# Shaping a nanobody against ribonuclease 3

The surface this nanobody covers is a helix and the adjoining loop near the N-terminus of ribonuclease 3 from Fusobacteriota. The target sequence shown may be just one domain of the protein.

Target: MKNLLDLEHKLNYYFNDRNLLKNALLHKSLGNERKEYKNQTNERLELLGDAVLDLIVAEYLYKSYKNASEGPIAKLKAMIVSEPILAKISRQIGVGKFLMLSRGEVMSGGRNRESILADSFEAILGAVYIDSNLDEARVFALSHIKQYIDHIEENEDILDFKSILQEYVQKEFKTVPTYELVAERGPDHMKEFEIQVIVGNYKEKAVARNKKKAEQLSAKALCIKLGVKYNEAL

Starting nanobody: EVQLVESGGGLVQTGGSLRLSCTASGSLSDFNSMGWYRQVPGTQYELVAGITNGGKTGYEDSVKGRFTISRDNAKNTLYLQMNSLKPEDTGMYYCAGRELYSNGLSWGQGTQVTVSS

Here is the predicted structure of the unmutated complex.
């Protein structure tokens, strides 16, 4: 297939055995349609990739979120490996146009189907694992997932940045953060709150649709400014 | 915005060699992967070689064994060593990088390679 090098480039991974990549892209609809593909479809690679992904993400979260309890971590893991997120990753890579689907599946929109796109990412990860090892699979998976971890964390309040900031500031400066409402904007039913957090000469602001969230976001911004370690680098 | 500038193209006889260079205005690590595309006028662009940040490489079948992609992170420079050149290798060669977190390609201006029979 003339485009496999381009897909490998988009994946940031070049296969030793390109047949593994081809098999990861081979949806069961085509295996049902074409006899020569019947036993080469991506379901076994998907099964393997699901296990590999679970391990990689759980390991990352264990190492990265030392001050979070198991409950929030389990929630974050479940969201990271969810069908919508994996499909979004596949869309950003552009996997859909490389999928090997039956004509009927293509005509029904299969190249953009969330379930097919999510399954294909897991299958590709399974293929990377077989083509190489767990260390390379970890690098591959995390390189595509990391940006979504930050997005999910912000939207789901997984980390308590107010508590993280307070612990750091008490230890380093012998004081506590102060939070102030500095502005309210917009109509009552769509109001936004601007909160400022202050620690000595350091301050940061954030805006959100409720005060509690604005406080958390301002604390996160100040943690970043102060270099507080709350998400250790991969 | 990182800019990419190619050099090293030219006219060469069949069987000859050229080394293309691509210098980035910033860090090469701003890209997930980098590669060399080529275009014969009136045709589609074709990726002929790619390299990851970790140094793993991939090649189109028609150039495998003849072309070698490499990078020097200290000099922010990507290379394409082209050996055993054929008239079919004639085209405009572009350095390109896949930006971190996006689907976008950053492209250079291109350098012409012409292989005479």
């Amino acid at each position: 297939m003339k485009n496999l090098l381009d897909l490998e480039h988009k994946l940031n991974y070049y296969f030793n055995d390109r047949n593994l990549l081809k098999n990861a892209l081979l949806h069961k609809s085509l295996g049902n349609e074409r006899k020569e593909y019947k036993n080469q479809t991506n379901e076994r690679l998907e099964l393997l990739g699901d296990a590999v992904l679970d391990l990689i993400v759980a390991e990352y979260l264990y190492k990265s979120y030392k001050n979070a309890s198991e409950g929030p971590i389990a929630k974050l893991k479940a969201m990271i490996v969810s069908e919508p997120i994996l499909a979004k990753i596949s869309r950003q890579i552009g996997v859909g146009k490389f999928l090997m689907l039956s004509r009927g599946e293509v005509m029904s929109g299969g190249r953009n189907r969330e379930s097919i796109l999510a399954d294909s990412f897991e299958a590709i990860l399974g293929a990377v694992y077989i083509d190489s090892n767990l260390d390379e699979a970890r690098v591959f998976a995390l390189s595509h997932i990391k940006q979504y971890i930050d997005h999910i964390e912000e939207n789901e309040d997984i980390l308590d940045f107010k508590s993280i900031l307070q612990e750091y500031v008490q230890k380093e400066f012998k004081t506590v953060p102060t939070y102030e409402l500095v502005a309210e904007r917009g109509p009552d039913h769509m109001k936004e709150f601007e909160i400022q957090v202050i620690v000595g000469n350091y301050k940061e602001k954030a805006v959100a649709r409720n005060k509690k969230k604005a406080e958390q976001l301002s604390a996160k911004a100040l943690c970043i400014k102060l270099g507080v370690k709350y998400n250790e680098a991969l | 915005e990182v800019q990419l500038v190619e050099s090293g193209g030219g006219l060469v006889q069949t069987g000859g060699s050229l080394r293309l260079s691509c210098t980035a205005s910033g860090s090469l690590s701003d890209f997930n992967s980098m590669g060399w595309y080529r275009q014969v006028p009136g045709t589609q662009y074709e990726l002929v070689a790619g390299i990851t940040n970790g140094g793993k490489t991939g090649y189109e079948d028609s150039v495998k064994g003849r072309f070698t992609i490499s990078r020097d992170n200290a000099k922010n420079t990507l290379y394409l060593q082209m050996n055993s050149l054929k008239p079919e290798d004639t085209g405009m060669y572009y350095c390109a990088g896949r930006e971190l977190y996006s689907n976008g390609l950053s492209w250079g201006q291109g350098t012409q390679v012409t292989v005479s029979s």

All complexes here are computer models, and the outcomes drawn from them are predicted, not measured. Numbering runs sequentially along each chain, without an antibody scheme.

At the start, binder CDR2 lies along target N12, Y13, Y14 and N16, while CDR1 and CDR3 both reach target H9. In the binder's framework, Y37 hydrogen-bonds to target D6, L47 rests against target L5 and H9, and D61 forms a salt bridge with target R18. Each candidate is built from the best design so far, called the baseline, and compared with it.

## 1. G50→L

Q: Binder G50, in CDR2, grazes target Y14. What does leucine do here?

A: It is expected to reduce affinity sharply. No reliable binding pose emerges, perhaps because leucine has no room beside the target's tyrosine.

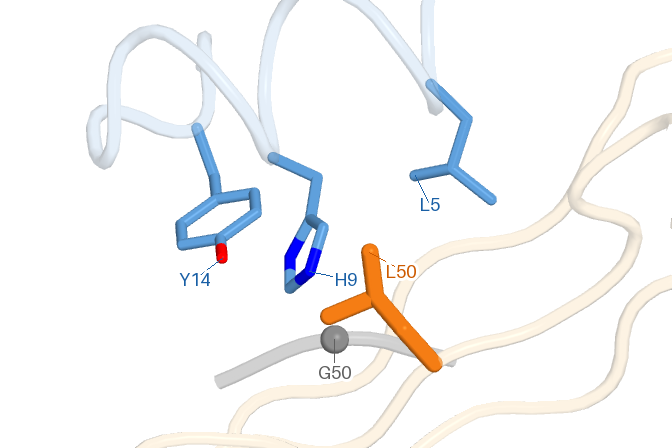
G50→L near target L5, H9 and Y14, with the old residue in gray, the new in orange and the target's in blue. These views use one predicted model apiece and draw its polar contacts as dashes; the discussion ignores those that don't recur across predictions.

## 2. Y59→S

Q: Binder Y59, in CDR2, hydrogen-bonds through its backbone to target R18. How does serine compare?

A: The prediction is about level, so the baseline stays. Serine only brushes target L5 and R18, which suggests that the tyrosine ring contributes little.

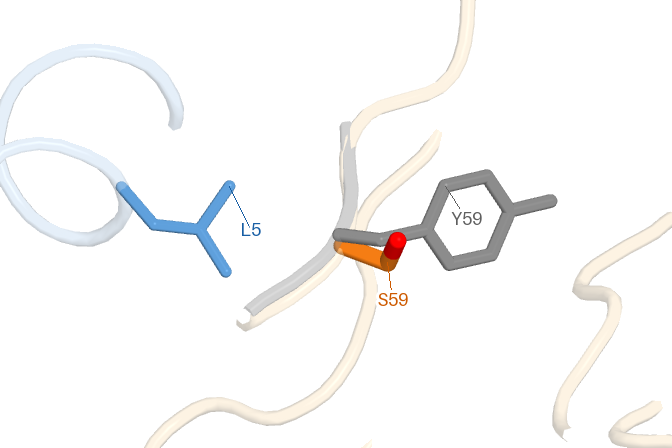
Y59→S beside target L5.

## 3. N53→G and G58→F

Q: In binder CDR2, N53 has no lasting target contact, and G58 lightly touches target L5 and Y14. What follows when both are swapped?

A: The candidate comes out far behind in the prediction, with no dependable pose. Phenylalanine may crowd the interface, but the effects of the swaps cannot be separated.

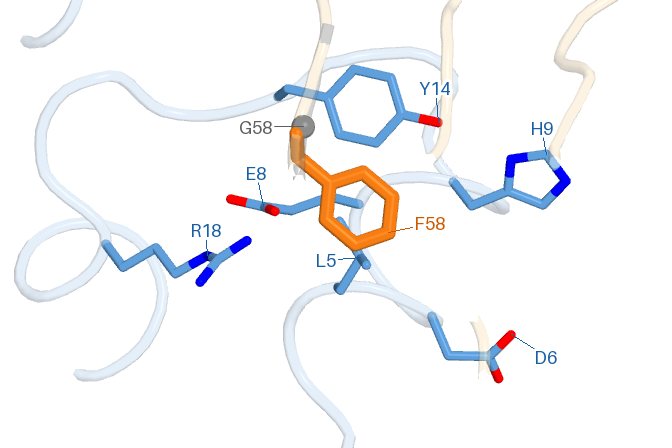
G58→F laid onto the earlier design's pose, near target L5, H9, Y14 and R18.

## 4. K56→V

Q: Binder K56, in CDR2, lies against target Y13 and Y14 and hydrogen-bonds to target N16. How does valine fare?

A: The modelled interaction gets weaker, and the binder's placement becomes uncertain. Valine is short and has no side-chain donor, so this site probably calls for length and a polar tip.

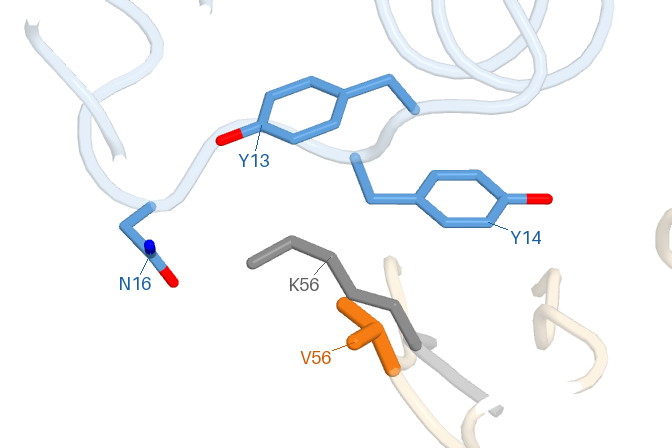
K56→V beside target Y13, Y14 and N16.

## 5. G104→K

Q: Binder G104, in CDR3, makes no consistent contact with the target. What happens with lysine?

A: The swap is expected to enhance affinity and joins the baseline. Lysine finds no steady partner either, but binder S33 gains packing against target N12 and a hydrogen bond to target Y14, while binder Y101 settles against target K146. The effect looks indirect, possibly through a change in the shape of CDR3.

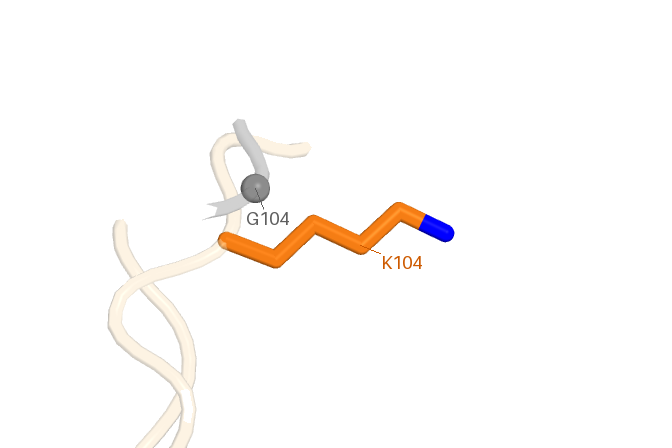
G104→K with the old binder laid onto the new pose and no target residue close enough to draw.

## 6. S33→M and K56→F

Q: Binder S33, in CDR1, hydrogen-bonds to target H9 and Y14 and meets target N12 through packing and a backbone hydrogen bond. Binder K56 contacts target Y13 and N16. What if both become large and nonpolar?

A: The pair is expected to hurt badly, and it yields no convincing pose. Methionine may be too long, or phenylalanine may lack a needed polar tip; neither swap is tested alone.

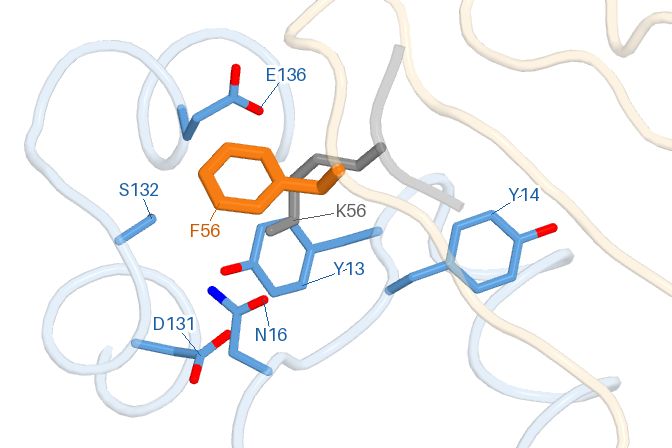
K56→F among target Y13, Y14, N16 and E136.

## 7. Y101→F

Q: Binder Y101, in CDR3, leans on target K146, and its backbone hydrogen-bonds to target Q147. What does removing its hydroxyl do?

A: This candidate falls behind in the prediction. Phenylalanine keeps no regular target contact, and binder R98, S102 and N103 lose contacts with target H9, Q92 and K10, respectively. The hydroxyl may help seat CDR3 on this polar surface.

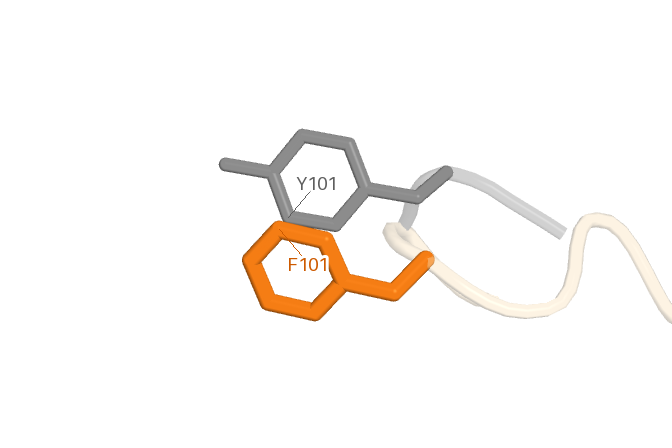
Y101→F with the old binder laid onto the new pose and no target residue within drawing range.

## 8. G58→H

Q: Binder G58 skims target L5 and Y14. What is the effect of histidine, with no accompanying swap?

A: Predicted affinity drops steeply, and no clear pose is found. As candidate 3 also suggests, a ring may not fit here, or the backbone may need glycine's flexibility.

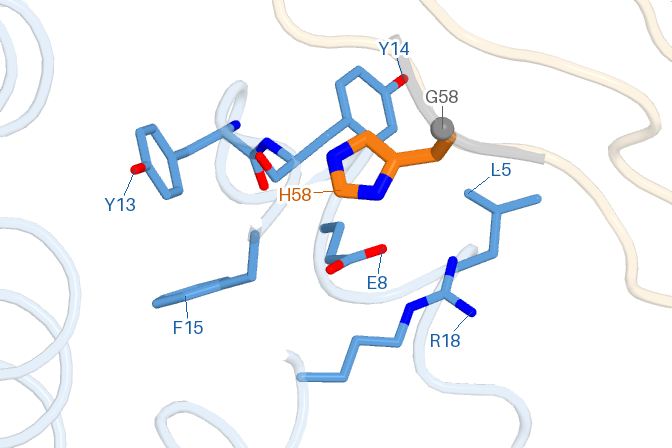
G58→H laid onto the earlier design's pose, near target L5, E8, Y14 and R18.

## 9. R98→K

Q: Binder R98, in CDR3, rests against target H9 and K10. How does lysine, with the same charge, compare?

A: The modelled interaction is about as strong as before, and the swap is not kept. Lysine has no stable target contact, and binder N32 and S33 lose packing against target N12, with S33 also losing its bond to target Y14. A new hydrogen bond from the backbone of binder L47 to target N3 may partly compensate.

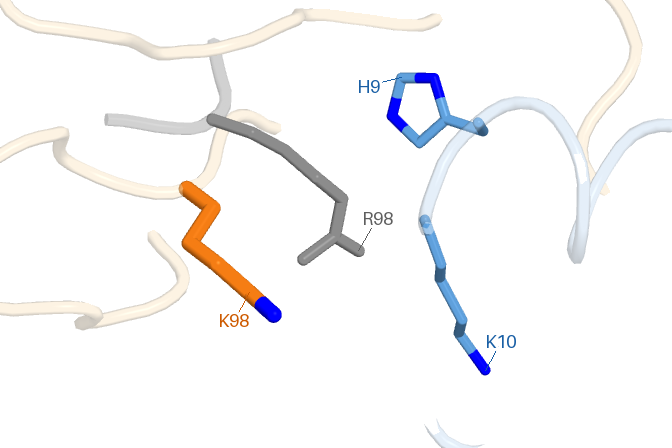
R98→K beside target H9 and K10.

## 10. Y59→W and R98→D

Q: Binder Y59 bonds through its backbone to target R18, and binder R98 meets target H9 and K10. What comes of enlarging the ring and reversing the charge?

A: Expected affinity is essentially unchanged, so the baseline stands. Tryptophan keeps the backbone bond, while aspartate only grazes target H9 and K10. CDR1 loses the same contacts as in candidate 9, but the backbone of binder I51 bonds to target Y14, and binder K56 forms a salt bridge with target E136. Neither swapped side chain seems decisive.

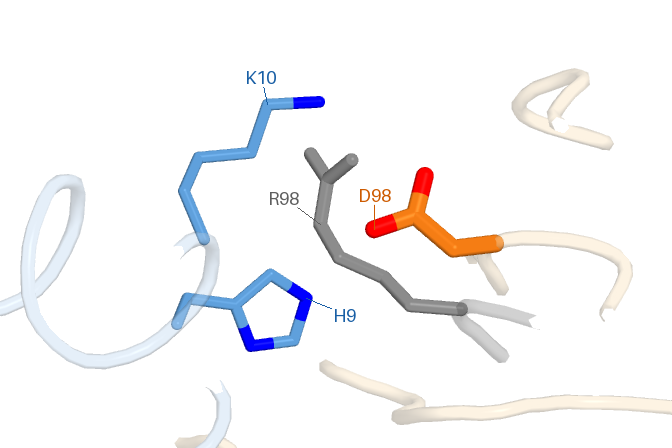
R98→D beside target H9 and K10.

## 11. S33→V

Q: Binder S33 makes hydrogen bonds with target H9, N12 and Y14. What happens when valine takes its place?

A: The modelled interaction gets much stronger, making this the baseline. Valine packs against those same target residues, and its compact, nonpolar shape probably suits the histidine and tyrosine rings better than a hydroxyl does.

Elsewhere, binder K56 trades its packing on target Y13 and its bond to N16 for hydrogen bonds to target Y13 and the Y14 backbone. Binder N103 gains a bond to target N12, and binder R98 leaves target H9.

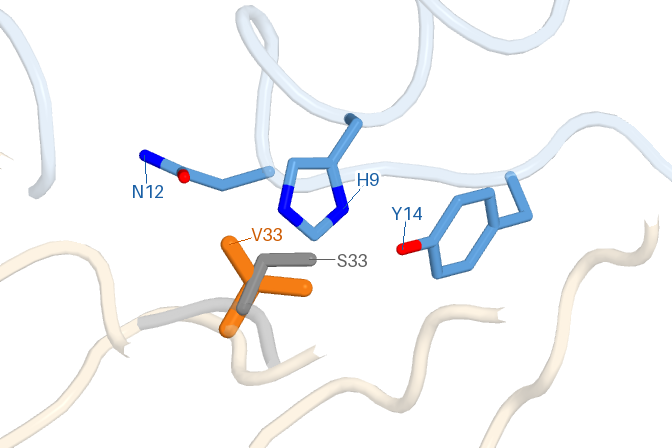
S33→V among target H9, N12 and Y14.

## 12. T52→I

Q: Binder T52, in CDR2, sits against target Y14. How does the larger, nonpolar isoleucine fare?

A: It is expected to reduce affinity. Isoleucine touches both target N12 and Y14, but binder K56 loses its hydrogen bond to the Y14 backbone. The added bulk may disturb how CDR2 lies along the target loop.

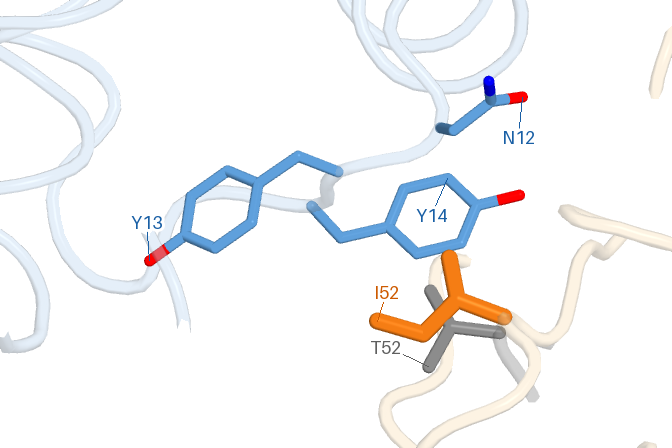
T52→I beside target N12, Y13 and Y14.

## 13. T52→W

Q: What if binder T52, next to the ring of target Y14, becomes an aromatic tryptophan?

A: The candidate lands far behind in the prediction and cannot be placed with confidence. Taken with isoleucine, this points to limited space at position 52.

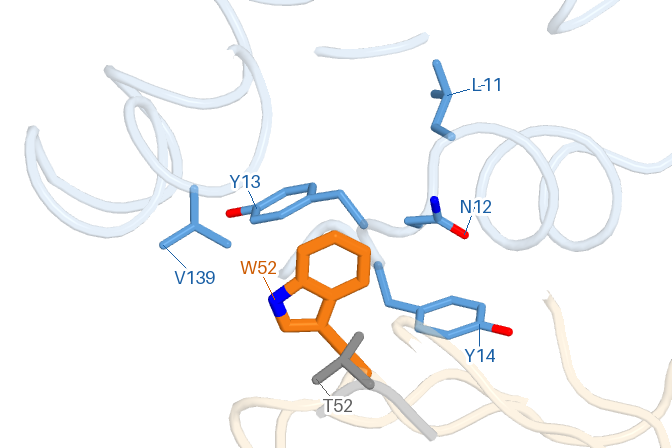
T52→W near target L11, N12, Y13, Y14 and V139.

## 14. N32→R

Q: Binder N32, in CDR1, nestles against target N12. What does a long, charged arginine do?

A: The modelled interaction gets much weaker. Arginine still meets target N12 and adds packing and a hydrogen bond at target S143. Binder R98 and Y101 lose their packing on target K10 and K146, respectively, and CDR2 contacts rearrange. These mixed changes do not readily explain so large a drop.

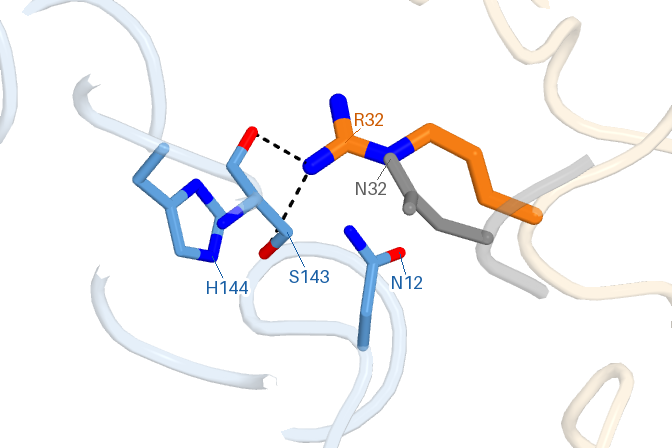
N32→R near target N12, S143 and H144.

## 15. G50→S

Q: Binder G50 now brushes target H9 and Y14. How does a side chain as small as serine fare?

A: It is expected to hurt greatly, and no trustworthy pose results. Since serine and leucine fare alike, the close approach here probably requires glycine.

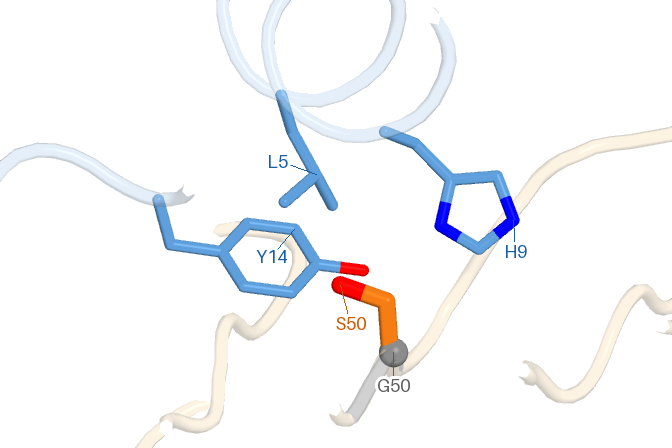
G50→S laid onto the earlier design's pose, near target L5, H9 and Y14.

## 16. K56→R and T57→A

Q: Binder K56 hydrogen-bonds to target Y13 and the Y14 backbone, while binder T57 just reaches target Y14. What do arginine and alanine do together?

A: They come out ahead in the prediction, and both are kept. Arginine lies against target Y13 and Y14, hydrogen-bonds to the Y14 backbone and N16, and forms a salt bridge with target E136. Alanine's contact stays faint.

The backbones of binder I51 and Y59 gain bonds to target Y14 and R18, respectively, while binder Y101 and N103 lose contacts. Arginine's broad, charged tip plausibly suits this aromatic and acidic patch, though the gain cannot be assigned to either swap alone.

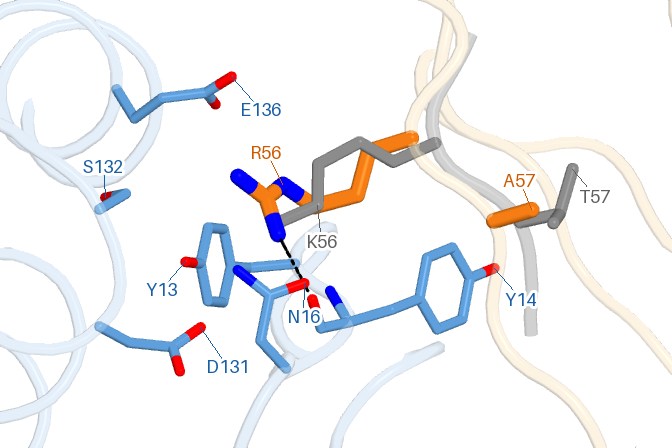
K56→R and T57→A near target Y13, Y14, N16 and E136.

## What this target wants

Candidate 16 is the best overall. It carries S33→V, K56→R, T57→A and G104→K, has a confidently modelled interface, and comes out far ahead of the start in the prediction.

Final nanobody: EVQLVESGGGLVQTGGSLRLSCTASGSLSDFNVMGWYRQVPGTQYELVAGITNGGRAGYEDSVKGRFTISRDNAKNTLYLQMNSLKPEDTGMYYCAGRELYSNKLSWGQGTQVTVSS

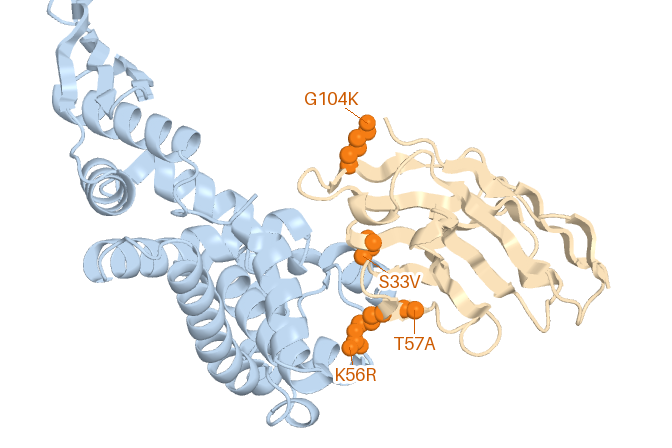
The final complex, with the target pale blue, the binder pale orange and side chains that differ from the start as orange spheres.

The predictions favor a binder whose CDR1 and CDR2 fit closely around target H9, N12 and Y14. They prefer a compact, nonpolar valine at binder position 33 and a long, positive hydrogen-bond donor at 56, with R56 plus A57 the best combination tried. Binder L47 supplies nonpolar packing on the target helix, binder D61 pairs with target R18, and binder positions 51 and 59 contribute through their backbones.

In CDR3, the predictions favor lysine over glycine at 104 and tyrosine over phenylalanine at 101, although neither makes a steady contact in the final model. Binder positions 59 and 98 tolerate the swaps tried.

The models also favor keeping binder G50, G58, T52 and N32. They argue against adding a side chain at 50, a ring at 58, extra bulk at 52, arginine at 32 or a nonpolar residue at 56.